# A minibinder for a thioredoxin-like protein

A tyrosine stands near the start of a helix, just after a cysteine and a proline, with loops and charged side chains around it. It marks the binding site on our target, a thioredoxin-like fold domain-containing protein from the Terrabacteria group. The binder has 64 residues, arranged as an N-terminal tail and two helices joined by a loop.

Target sequence: MKRTPSVEISSADHLRGSLTAPSRLLIYGDYECPYTRQALLSVATVRERLGESLAFAFRNFPLTGIHPHALHAALAAEAADAQGKFWEMHDLLLRRQPFLEDRDLQGYARMLGLDEERFRADLEAQSGLSRIEADVRSGERNGVDGTPGIFVNGRQHRQDYDPNTLASALHTPGRRERVPGGP

Starting binder: MRKREYFPDPHKKPLSFENFLAMYLEKREDYEGFSLEELIEAIRKMYKYYKEHFKEIRKRRRRR

Co-folded model of the target and the binder:
Amino acid sequence: MKRTPSVEISSADHLRGSLTAPSRLLIYGDYECPYTRQALLSVATVRERLGESLAFAFRNFPLTGIHPHALHAALAAEAADAQGKFWEMHDLLLRRQPFLEDRDLQGYARMLGLDEERFRADLEAQSGLSRIEADVRSGERNGVDGTPGIFVNGRQHRQDYDPNTLASALHTPGRRERVPGGP
Amino acid sequence: MRKREYFPDPHKKPLSFENFLAMYLEKREDYEGFSLEELIEAIRKMYKYYKEHFKEIRKRRRRR
């Protein structure tokens, strides 16, 4: 009755770090969301601090009702993933968040050295849409109702997401024990 | 794609435009290739959507 199932990440996710890491961070995000950007800036700091102790996964949750470019930005990241450059596009989209129009997305593909015609075709065909929809459905199933939706060690994190708070939450195993030290 | 509501982090008041703008200007080097005027105009558009989000949240909460 009070038990909430742990939200698990897997090798099917866009993952930074190893699934053997003792600490797990999952974020459902919207590339046009200011709060998603702030959370991911914090994640960059936390990843530097925790190193190999952290596995980080990102899932799409575009708020299409209020953010006019969020879906196309998510599609751009998935189109870049098809060419092996998911994280590079992901980082550009967040760092340059004020510029997410279709012409900006095409410019990012050029900056990353992608096959630009393939990228354009993938966006027109919405080739990443089914994955994005699956991410949204998983977020809804897990209780995500806005962005960022943050899960620390499988549990939804509703506190602040500054680097110190995130790092502290990731280091403190609740009822879930940390996996014994890696190597 | 179903429309989803955005629920801001626990802060109850929206940021002022000046503070919203400052948030992006912390990393000015991220915007190489854009003029300052282009950047401010783009952020002003984002601020418009940001404020509409708070309007919608307050409207729904008043119905309770």
């Amino acid at each position: 009755m009070k038990r909430t199932p742990s939200v698990e990440i897997s090798s099917a996710d866009h993952l930074r770090g190893s699934l053997t890491a003792p600490s797990r961070l999952l974020i459902y995000g919207d590339y046009e969301c200011p709060y998603t950007r702030q959370a991911l800036l914090s994640v960059a700091t936390v990843r530097e601090r925790l190193g190999e102790s952290l596995a980080f996964a990102f899932r799409n949750f575009p708020l299409t009702g209020i953010h006019p470019h969020a879906l196309h930005a998510a599609l751009a990241a998935e189109a870049a993933d098809a060419q092996g450059k998911f994280w590079e596009m992901h980082d550009l989209l967040l760092r340059r968040q004020p510029f997410l129009e279709d012409r900006d997305l095409q410019g990012y593909a050029r900056m990353l050295g992608l096959d630009e015609e393939r990228f354009r075709a993938d966006l027109e065909a919405q080739s990443g849409l089914s994955r994005i929809e699956a991410d949204v459905r998983s977020g809804e199933r897990n209780g995500v109702d806005g962005t960022p939706g943050i899960f620390v060690n499988g549990r939804q994190h509703r506190q602040d997401y500054d680097p110190n708070t995130l790092a502290s939450a990731l280091h403190t195993p609740g009822r879930r024990e940390r996996v014994p030290g890696g190597p | 794609m179903r429309k989803r509501e955005y629920f801001p982090d626990p802060h109850k008041k929206p940021l002022s435009f000046e503070n919203f703008l400052a948030m992006y200007l912390e990393k000015r080097e991220d915007y190489e290739g854009f003029s300052l005027e282009e950047l401010i105009e783009a952020i002003r558009k984002m601020y418009k959507y940001y404020k509409e989000h708070f309007k919608e949240i307050r409207k729904r909460r008043r119905r309770r």

All structures and changes in binding described here come from computation, with no laboratory measurement. Every mutation is in the binder, and each mutant is compared with its parent, the best design up to that point.

## The connecting loop

What does Phe7Tyr + Asp30Phe do to the starting design? Predicted binding is stronger, and this mutant becomes the parent. Binder Asp30 forms a salt bridge with target Arg95. Phenylalanine gives that up but still lies against the arginine, reaches target Leu41 and keeps the backbone hydrogen bond to target Arg96. In the tail, the new Tyr7 only grazes target Pro148, and binder Pro8 leaves target Tyr35. Covering a leucine may be worth more than an exposed salt bridge, but the two mutations share the credit.

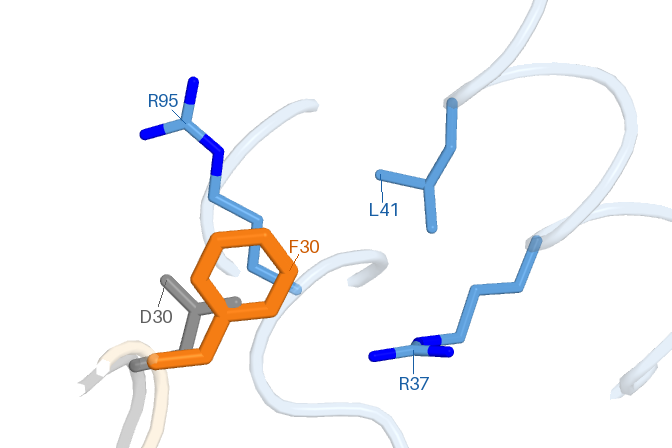
Asp30Phe beside target Arg37, Leu41 and Arg95, with the old side chain gray, the new one orange and target residues blue. In every panel, a dashed line is a polar contact in that particular model; a bond that most other predictions lack is treated as absent in the text.

How does Lys27Arg + Phe34Met compare? Predicted binding is essentially unchanged, so the parent stays. Binder Lys27 brushes target Arg37, while its replacement finds no lasting partner. Methionine at binder position 34 rests on target Phe99 as phenylalanine does, suggesting that this contact needs no aromatic ring. The binder moves somewhat, its Pro8 regaining target Tyr35 and its Leu39 losing target Pro98.

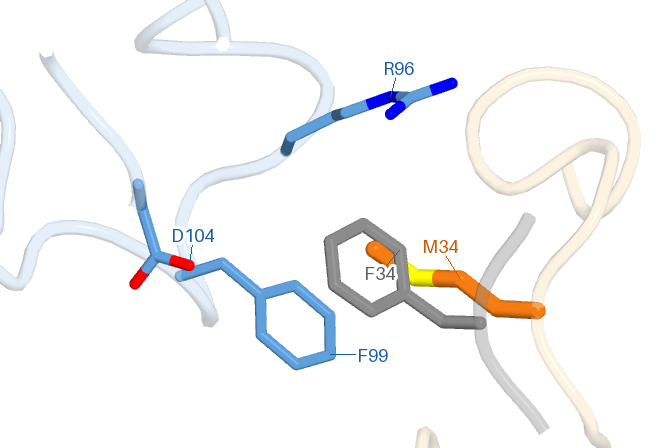
Phe34Met with target Arg96, Phe99 and Asp104.

What follows from Phe30Leu + Glu38Gly? Predicted binding is much weaker, and the pair is dropped. Binder Leu30 retains the contacts with target Arg95 and Arg96 but misses Leu41, and the binder settles differently. Binder position 38 only skims target Phe99, before and after. These contacts hardly explain so large a loss. Glycine may loosen the binder's second helix, though its effect is not isolated here.

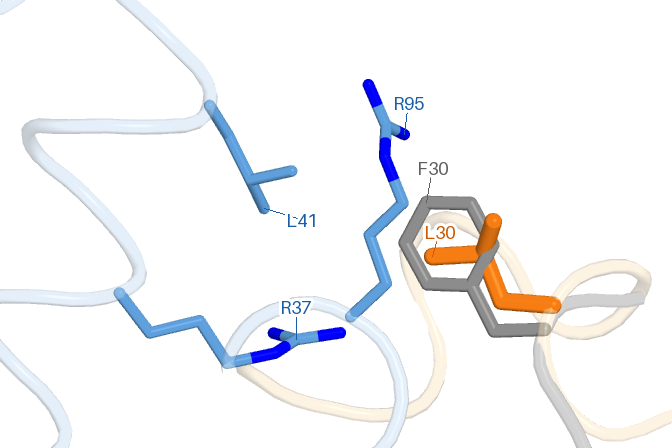
Phe30Leu with target Arg37, Leu41 and Arg95.

## The first helix and its surroundings

What is the effect of Arg4Lys + Tyr24Lys? The pair is predicted to destabilize the complex severely and is discarded. No reliable binding arrangement emerges, so only the parent's contacts can guide us. There, binder Arg4 scarcely meets target Asp160, whereas binder Tyr24 lies against target Arg37, Gln97 and Pro98 and hydrogen-bonds to Gln97. Losing that ring, and putting a positive charge near an arginine, is the likelier cause.

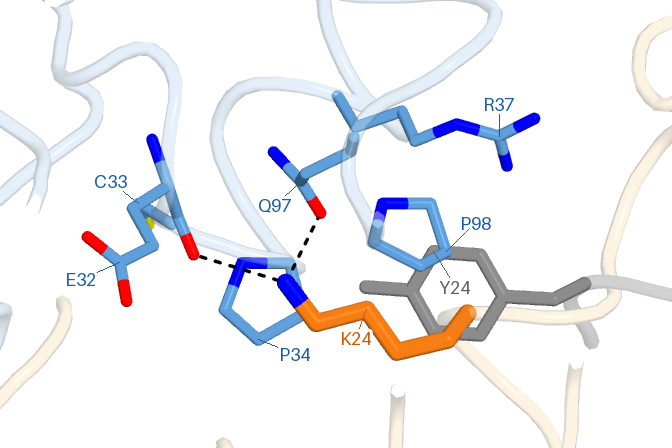
Tyr24Lys among target Pro34, Arg37, Gln97 and Pro98.

Where does Phe30Asp + Tyr50Asp leave the design? Predicted binding is about the same, and the parent is retained. Binder Asp30 recovers its salt bridge with target Arg95 and gives up Leu41. On the second helix, Asp50 keeps the tyrosine's contact and hydrogen bond with target Tyr35 but loses Pro34. The tail gains contacts: binder Tyr6 makes a backbone hydrogen bond to target Gln38, and binder Tyr7 meets target Ser42 and Tyr161. The mutations may each be neutral, or a gain may cancel a loss.

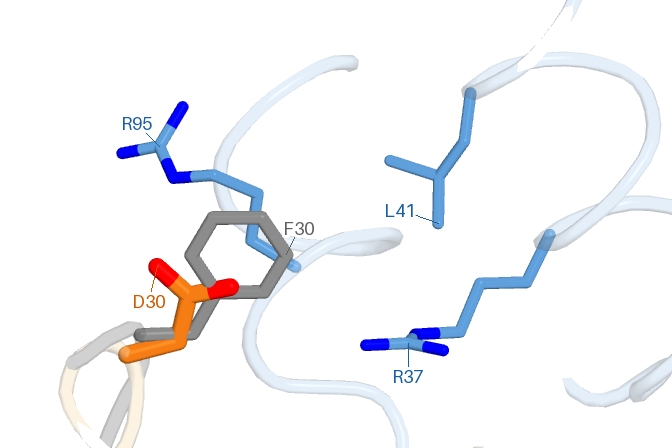
Phe30Asp with target Arg37, Leu41 and Arg95.

What about Met23Ala + Phe34Tyr? Predicted binding shows no real change, and neither mutation is kept. Binder Met23 leans on target Gln38. With the binder repositioned, the smaller Ala23 sits against target Pro34 and Tyr35 and makes a backbone hydrogen bond to Gln38. Binder Tyr34 holds target Phe99 and adds Arg96. Both positions appear to have some latitude.

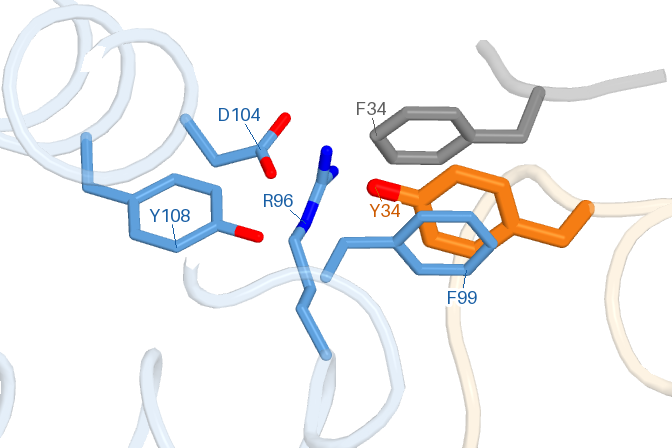
Phe34Tyr with target Arg96, Phe99, Asp104 and Tyr108.

How does Phe20Met + Phe30Ile fare? This combination is predicted to weaken binding and is set aside. Binder Phe20 rests on target Pro34, which methionine hardly reaches, and binder Ile30 has no stable contact at all. As the binder moves, its Tyr31 loses a hydrogen bond to target Arg37. New tail contacts with target Thr147, Tyr35 and Ile66 apparently fail to compensate. Flat rings may fit these spots better than flexible or branched chains, but either mutation could be responsible.

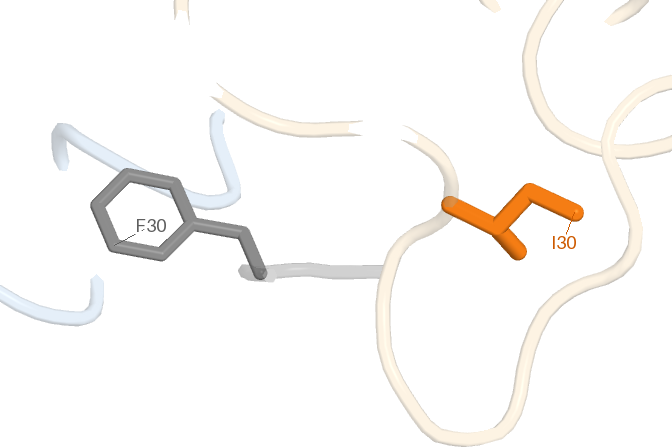
Phe30Ile, with the old binder laid onto the new pose and no target residue near enough to draw.

What happens with Pro10Phe + Tyr24Val? Predicted binding is reduced, so the parent stands. The binder adopts a different placement, in which neither new side chain keeps hold of the target. Binder Pro10's contact with target Tyr35 is gone, as are binder Tyr24's contacts with target Arg37, Gln97 and Pro98. Valine has neither tyrosine's reach nor its hydroxyl. Together with the lysine mutant, this suggests that Tyr24 is an anchor, although it is never changed alone.

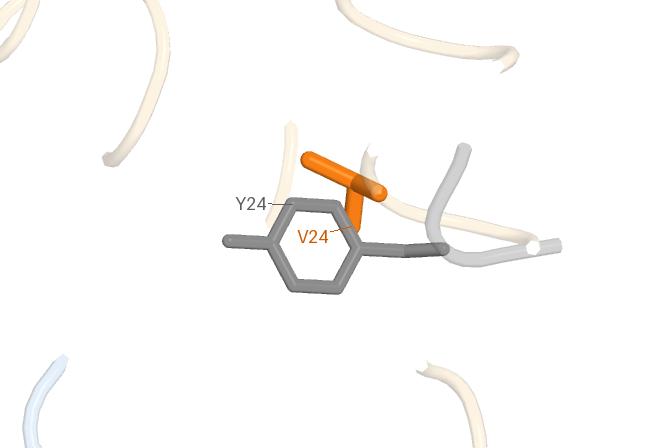
Tyr24Val, with the old binder overlaid on the new pose and no target residue within drawing range.

## The second helix

What comes of Met46Lys + Tyr50Trp? Predicted binding is weaker, and the mutant is not kept. Binder Met46 lies against target Gln97 and Pro98. Lysine keeps Gln97 and hydrogen-bonds to the backbone of target Glu32, but leaves Pro98, as do binder Leu39 and Ala42 in the altered placement. Binder Trp50 touches target Pro34 but loses the hydrogen bond to Tyr35. The tail gains contacts, including a salt bridge from binder Arg4 to target Glu140, yet these seem not to make up for uncovering the nonpolar proline.

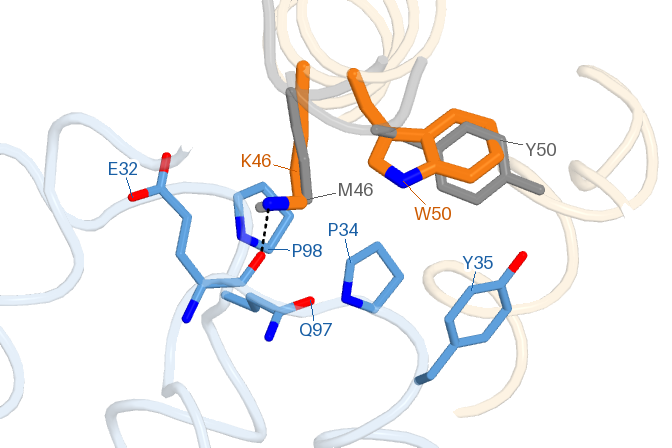
Met46Lys + Tyr50Trp with target Glu32, Pro34, Tyr35, Gln97 and Pro98.

And Phe34Ile + Tyr50Trp? Predicted binding is roughly unchanged, leaving the parent in place. Binder Ile34 maintains the contact with target Phe99, while Trp50 only brushes target Pro34 and Tyr35. The binder moves, its Leu39 losing target Pro98 and its Met23 gaining a backbone hydrogen bond to target Arg37. Since tryptophan is tolerated here, Lys46 is the more probable cause of the previous loss.

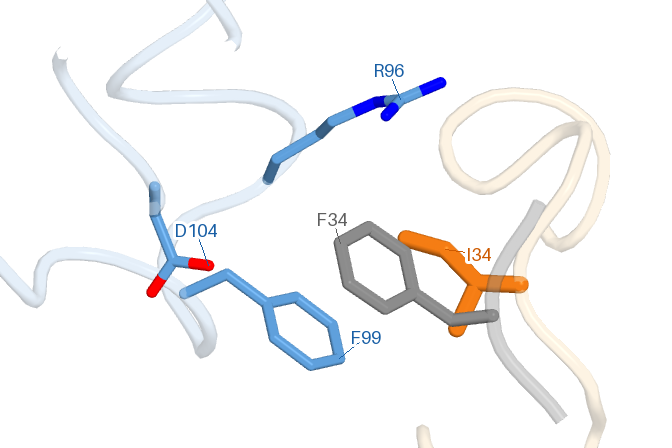
Phe34Ile with target Arg96, Phe99 and Asp104.

What does Met46Leu + Tyr50Asp bring? Predicted binding is improved, and this mutant is the new parent. Binder Leu46 preserves the contacts with target Gln97 and Pro98 and adds Glu32. Binder Asp50 again lets go of target Pro34 while hydrogen-bonding to Tyr35. In the tail, Lys3 gains a salt bridge with target Asp162, Tyr6 a backbone hydrogen bond to target Gln38, and Tyr7 a contact with target Ser42.

The Tyr6 and Tyr7 contacts also appear in the earlier Asp50 mutant, so they may follow from that mutation. Leucine plausibly covers the proline well while being less flexible than methionine, but neither mutation is tested alone.

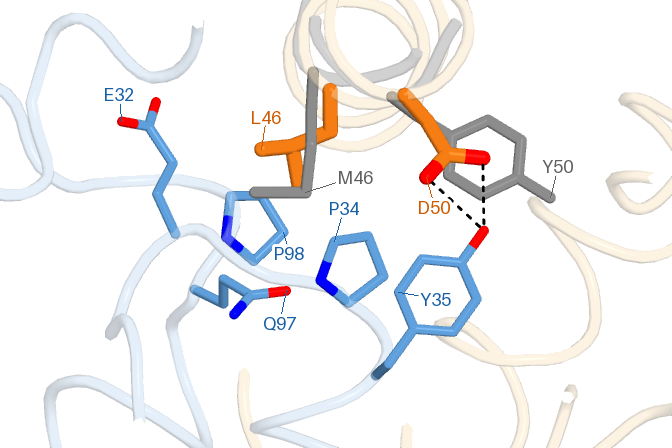
Met46Leu + Tyr50Asp with target Glu32, Pro34, Tyr35, Gln97 and Pro98.

## The tail and the flanking contacts

How does this parent respond to Pro8Lys + Asp9Asn? Predicted binding stays level, and the pair is not adopted. Binder Lys8 trades proline's contacts with target Tyr35 and Tyr161 for a salt bridge with Asp160. Binder Asn9 removes a negative charge near that aspartate and hydrogen-bonds to the backbone of target His157 and Gln159. Binder Tyr6 and Tyr7 gain backbone hydrogen bonds with target Tyr161, but binder Lys3 loses its salt bridges to target Asp160 and Asp162. The tail seems to exchange one set of contacts for an equivalent one.

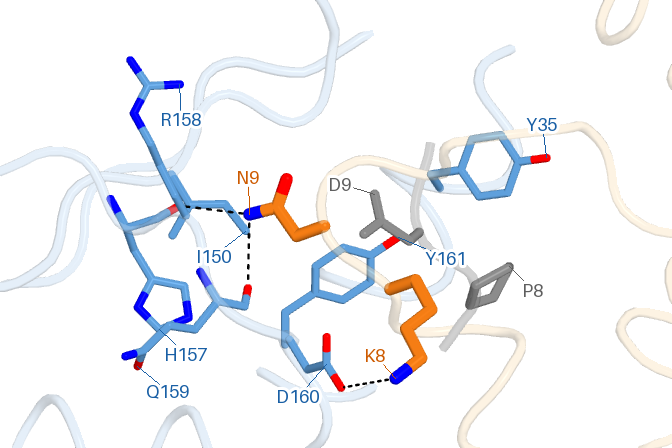
Pro8Lys + Asp9Asn with target Tyr35, His157, Arg158, Gln159, Asp160 and Tyr161.

What does Tyr6Phe + Asp9Asn do? Predicted binding is again about the same, and the parent remains. Binder position 6 bonds to target Gln38 through its backbone, which needs no side-chain hydroxyl. Binder Asn9 relieves the like-charge pairing with target Asp160 but makes only a glancing contact, and binder Lys3 again loses its salt bridges.

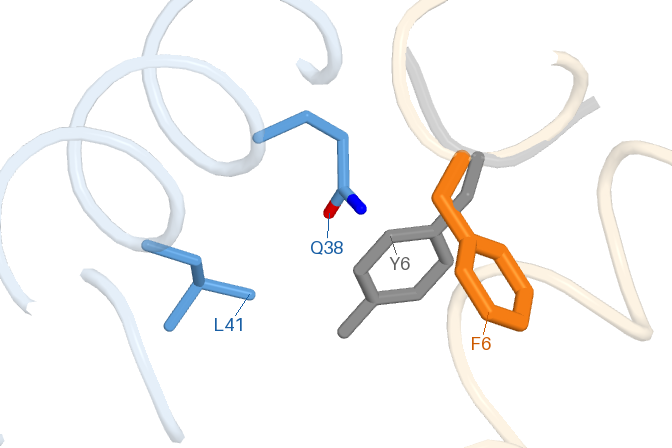
Tyr6Phe with target Gln38 and Leu41.

What results from Phe20Glu + Glu38Ala? Predicted binding is sharply reduced, and both mutations are rejected. The complex has no dependable modelled arrangement. In the parent, binder Phe20 covers target Pro34, while binder Glu38 just skims target Phe99. A carboxylate is a poor partner for a proline ring, which makes Glu20 a natural suspect. However, both mutants that replace Glu38 fare very badly, so it may matter in a way its contacts do not show.

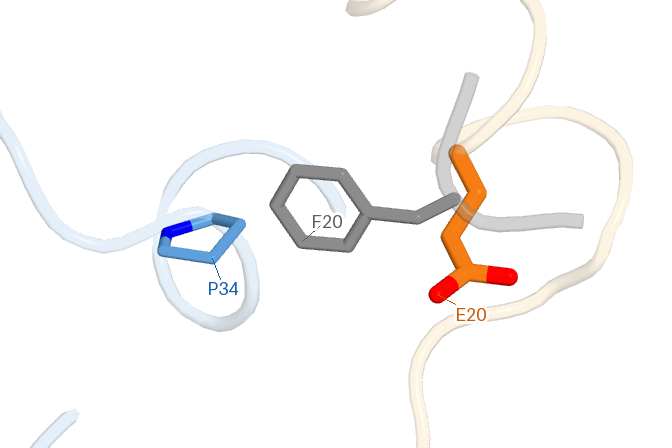
Phe20Glu beside target Pro34.

What is the outcome of Lys3Glu + Glu32Arg? Predicted binding is little changed, so the parent is kept. Binder Glu3 abandons the salt bridges with target Asp160 and Asp162 and only grazes Pro163. Binder Arg32 retains the backbone hydrogen bond to target Arg96. Tolerance of both charge reversals suggests that these side chains contribute little, unless their effects cancel.

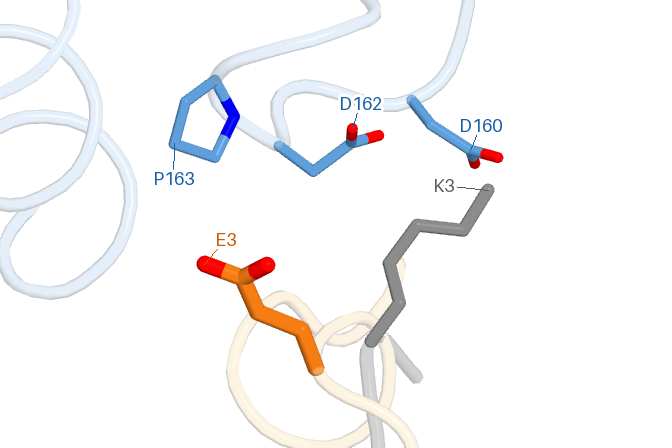
Lys3Glu with target Asp160, Asp162 and Pro163.

## The whole interface

The best design carries Phe7Tyr + Asp30Phe + Met46Leu + Tyr50Asp. Its predicted binding is stronger than that of the starting design, and its interface is modelled with confidence.

Final binder: MRKREYYPDPHKKPLSFENFLAMYLEKREFYEGFSLEELIEAIRKLYKYDKEHFKEIRKRRRRR

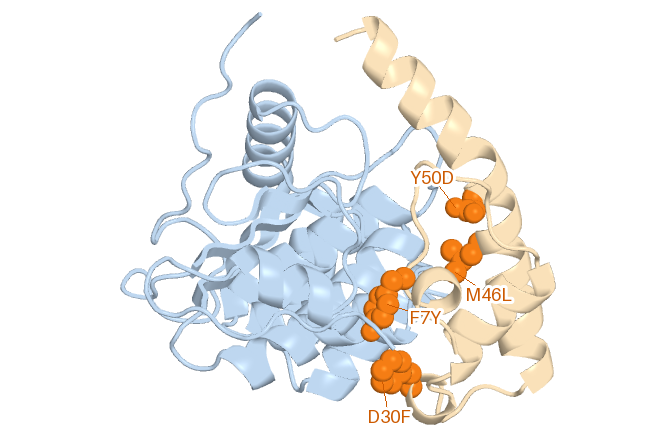
The final complex, with the target pale blue, the binder pale orange and side chains that differ from the start shown as orange spheres.

Because the mutations come in pairs, preferences at single positions are inferences. The predictions favor nonpolar cover for the target's Pro34, Pro98 and Phe99. That means an aromatic ring at binder position 20, tyrosine at 24 and an uncharged, hydrophobic chain such as leucine at 46, supported by binder Leu39, Ala42 and Ile43. Binder position 34 accepts phenylalanine, methionine, tyrosine or isoleucine.

The best predicted combination also has phenylalanine at binder position 30, spanning target Leu41 and Arg95, and aspartate at 50, hydrogen-bonded to target Tyr35. Its Tyr7 lies between target Gln38, Ser42 and the Tyr161 loop. Adjusting charges near target Asp160 and Asp162 brings no predicted gain.

The predictions argue against charged side chains at binder positions 20, 24 and 46, and against methionine at 20, valine at 24, and leucine or isoleucine at 30. They also favor leaving binder Pro10 and Glu38 as they are.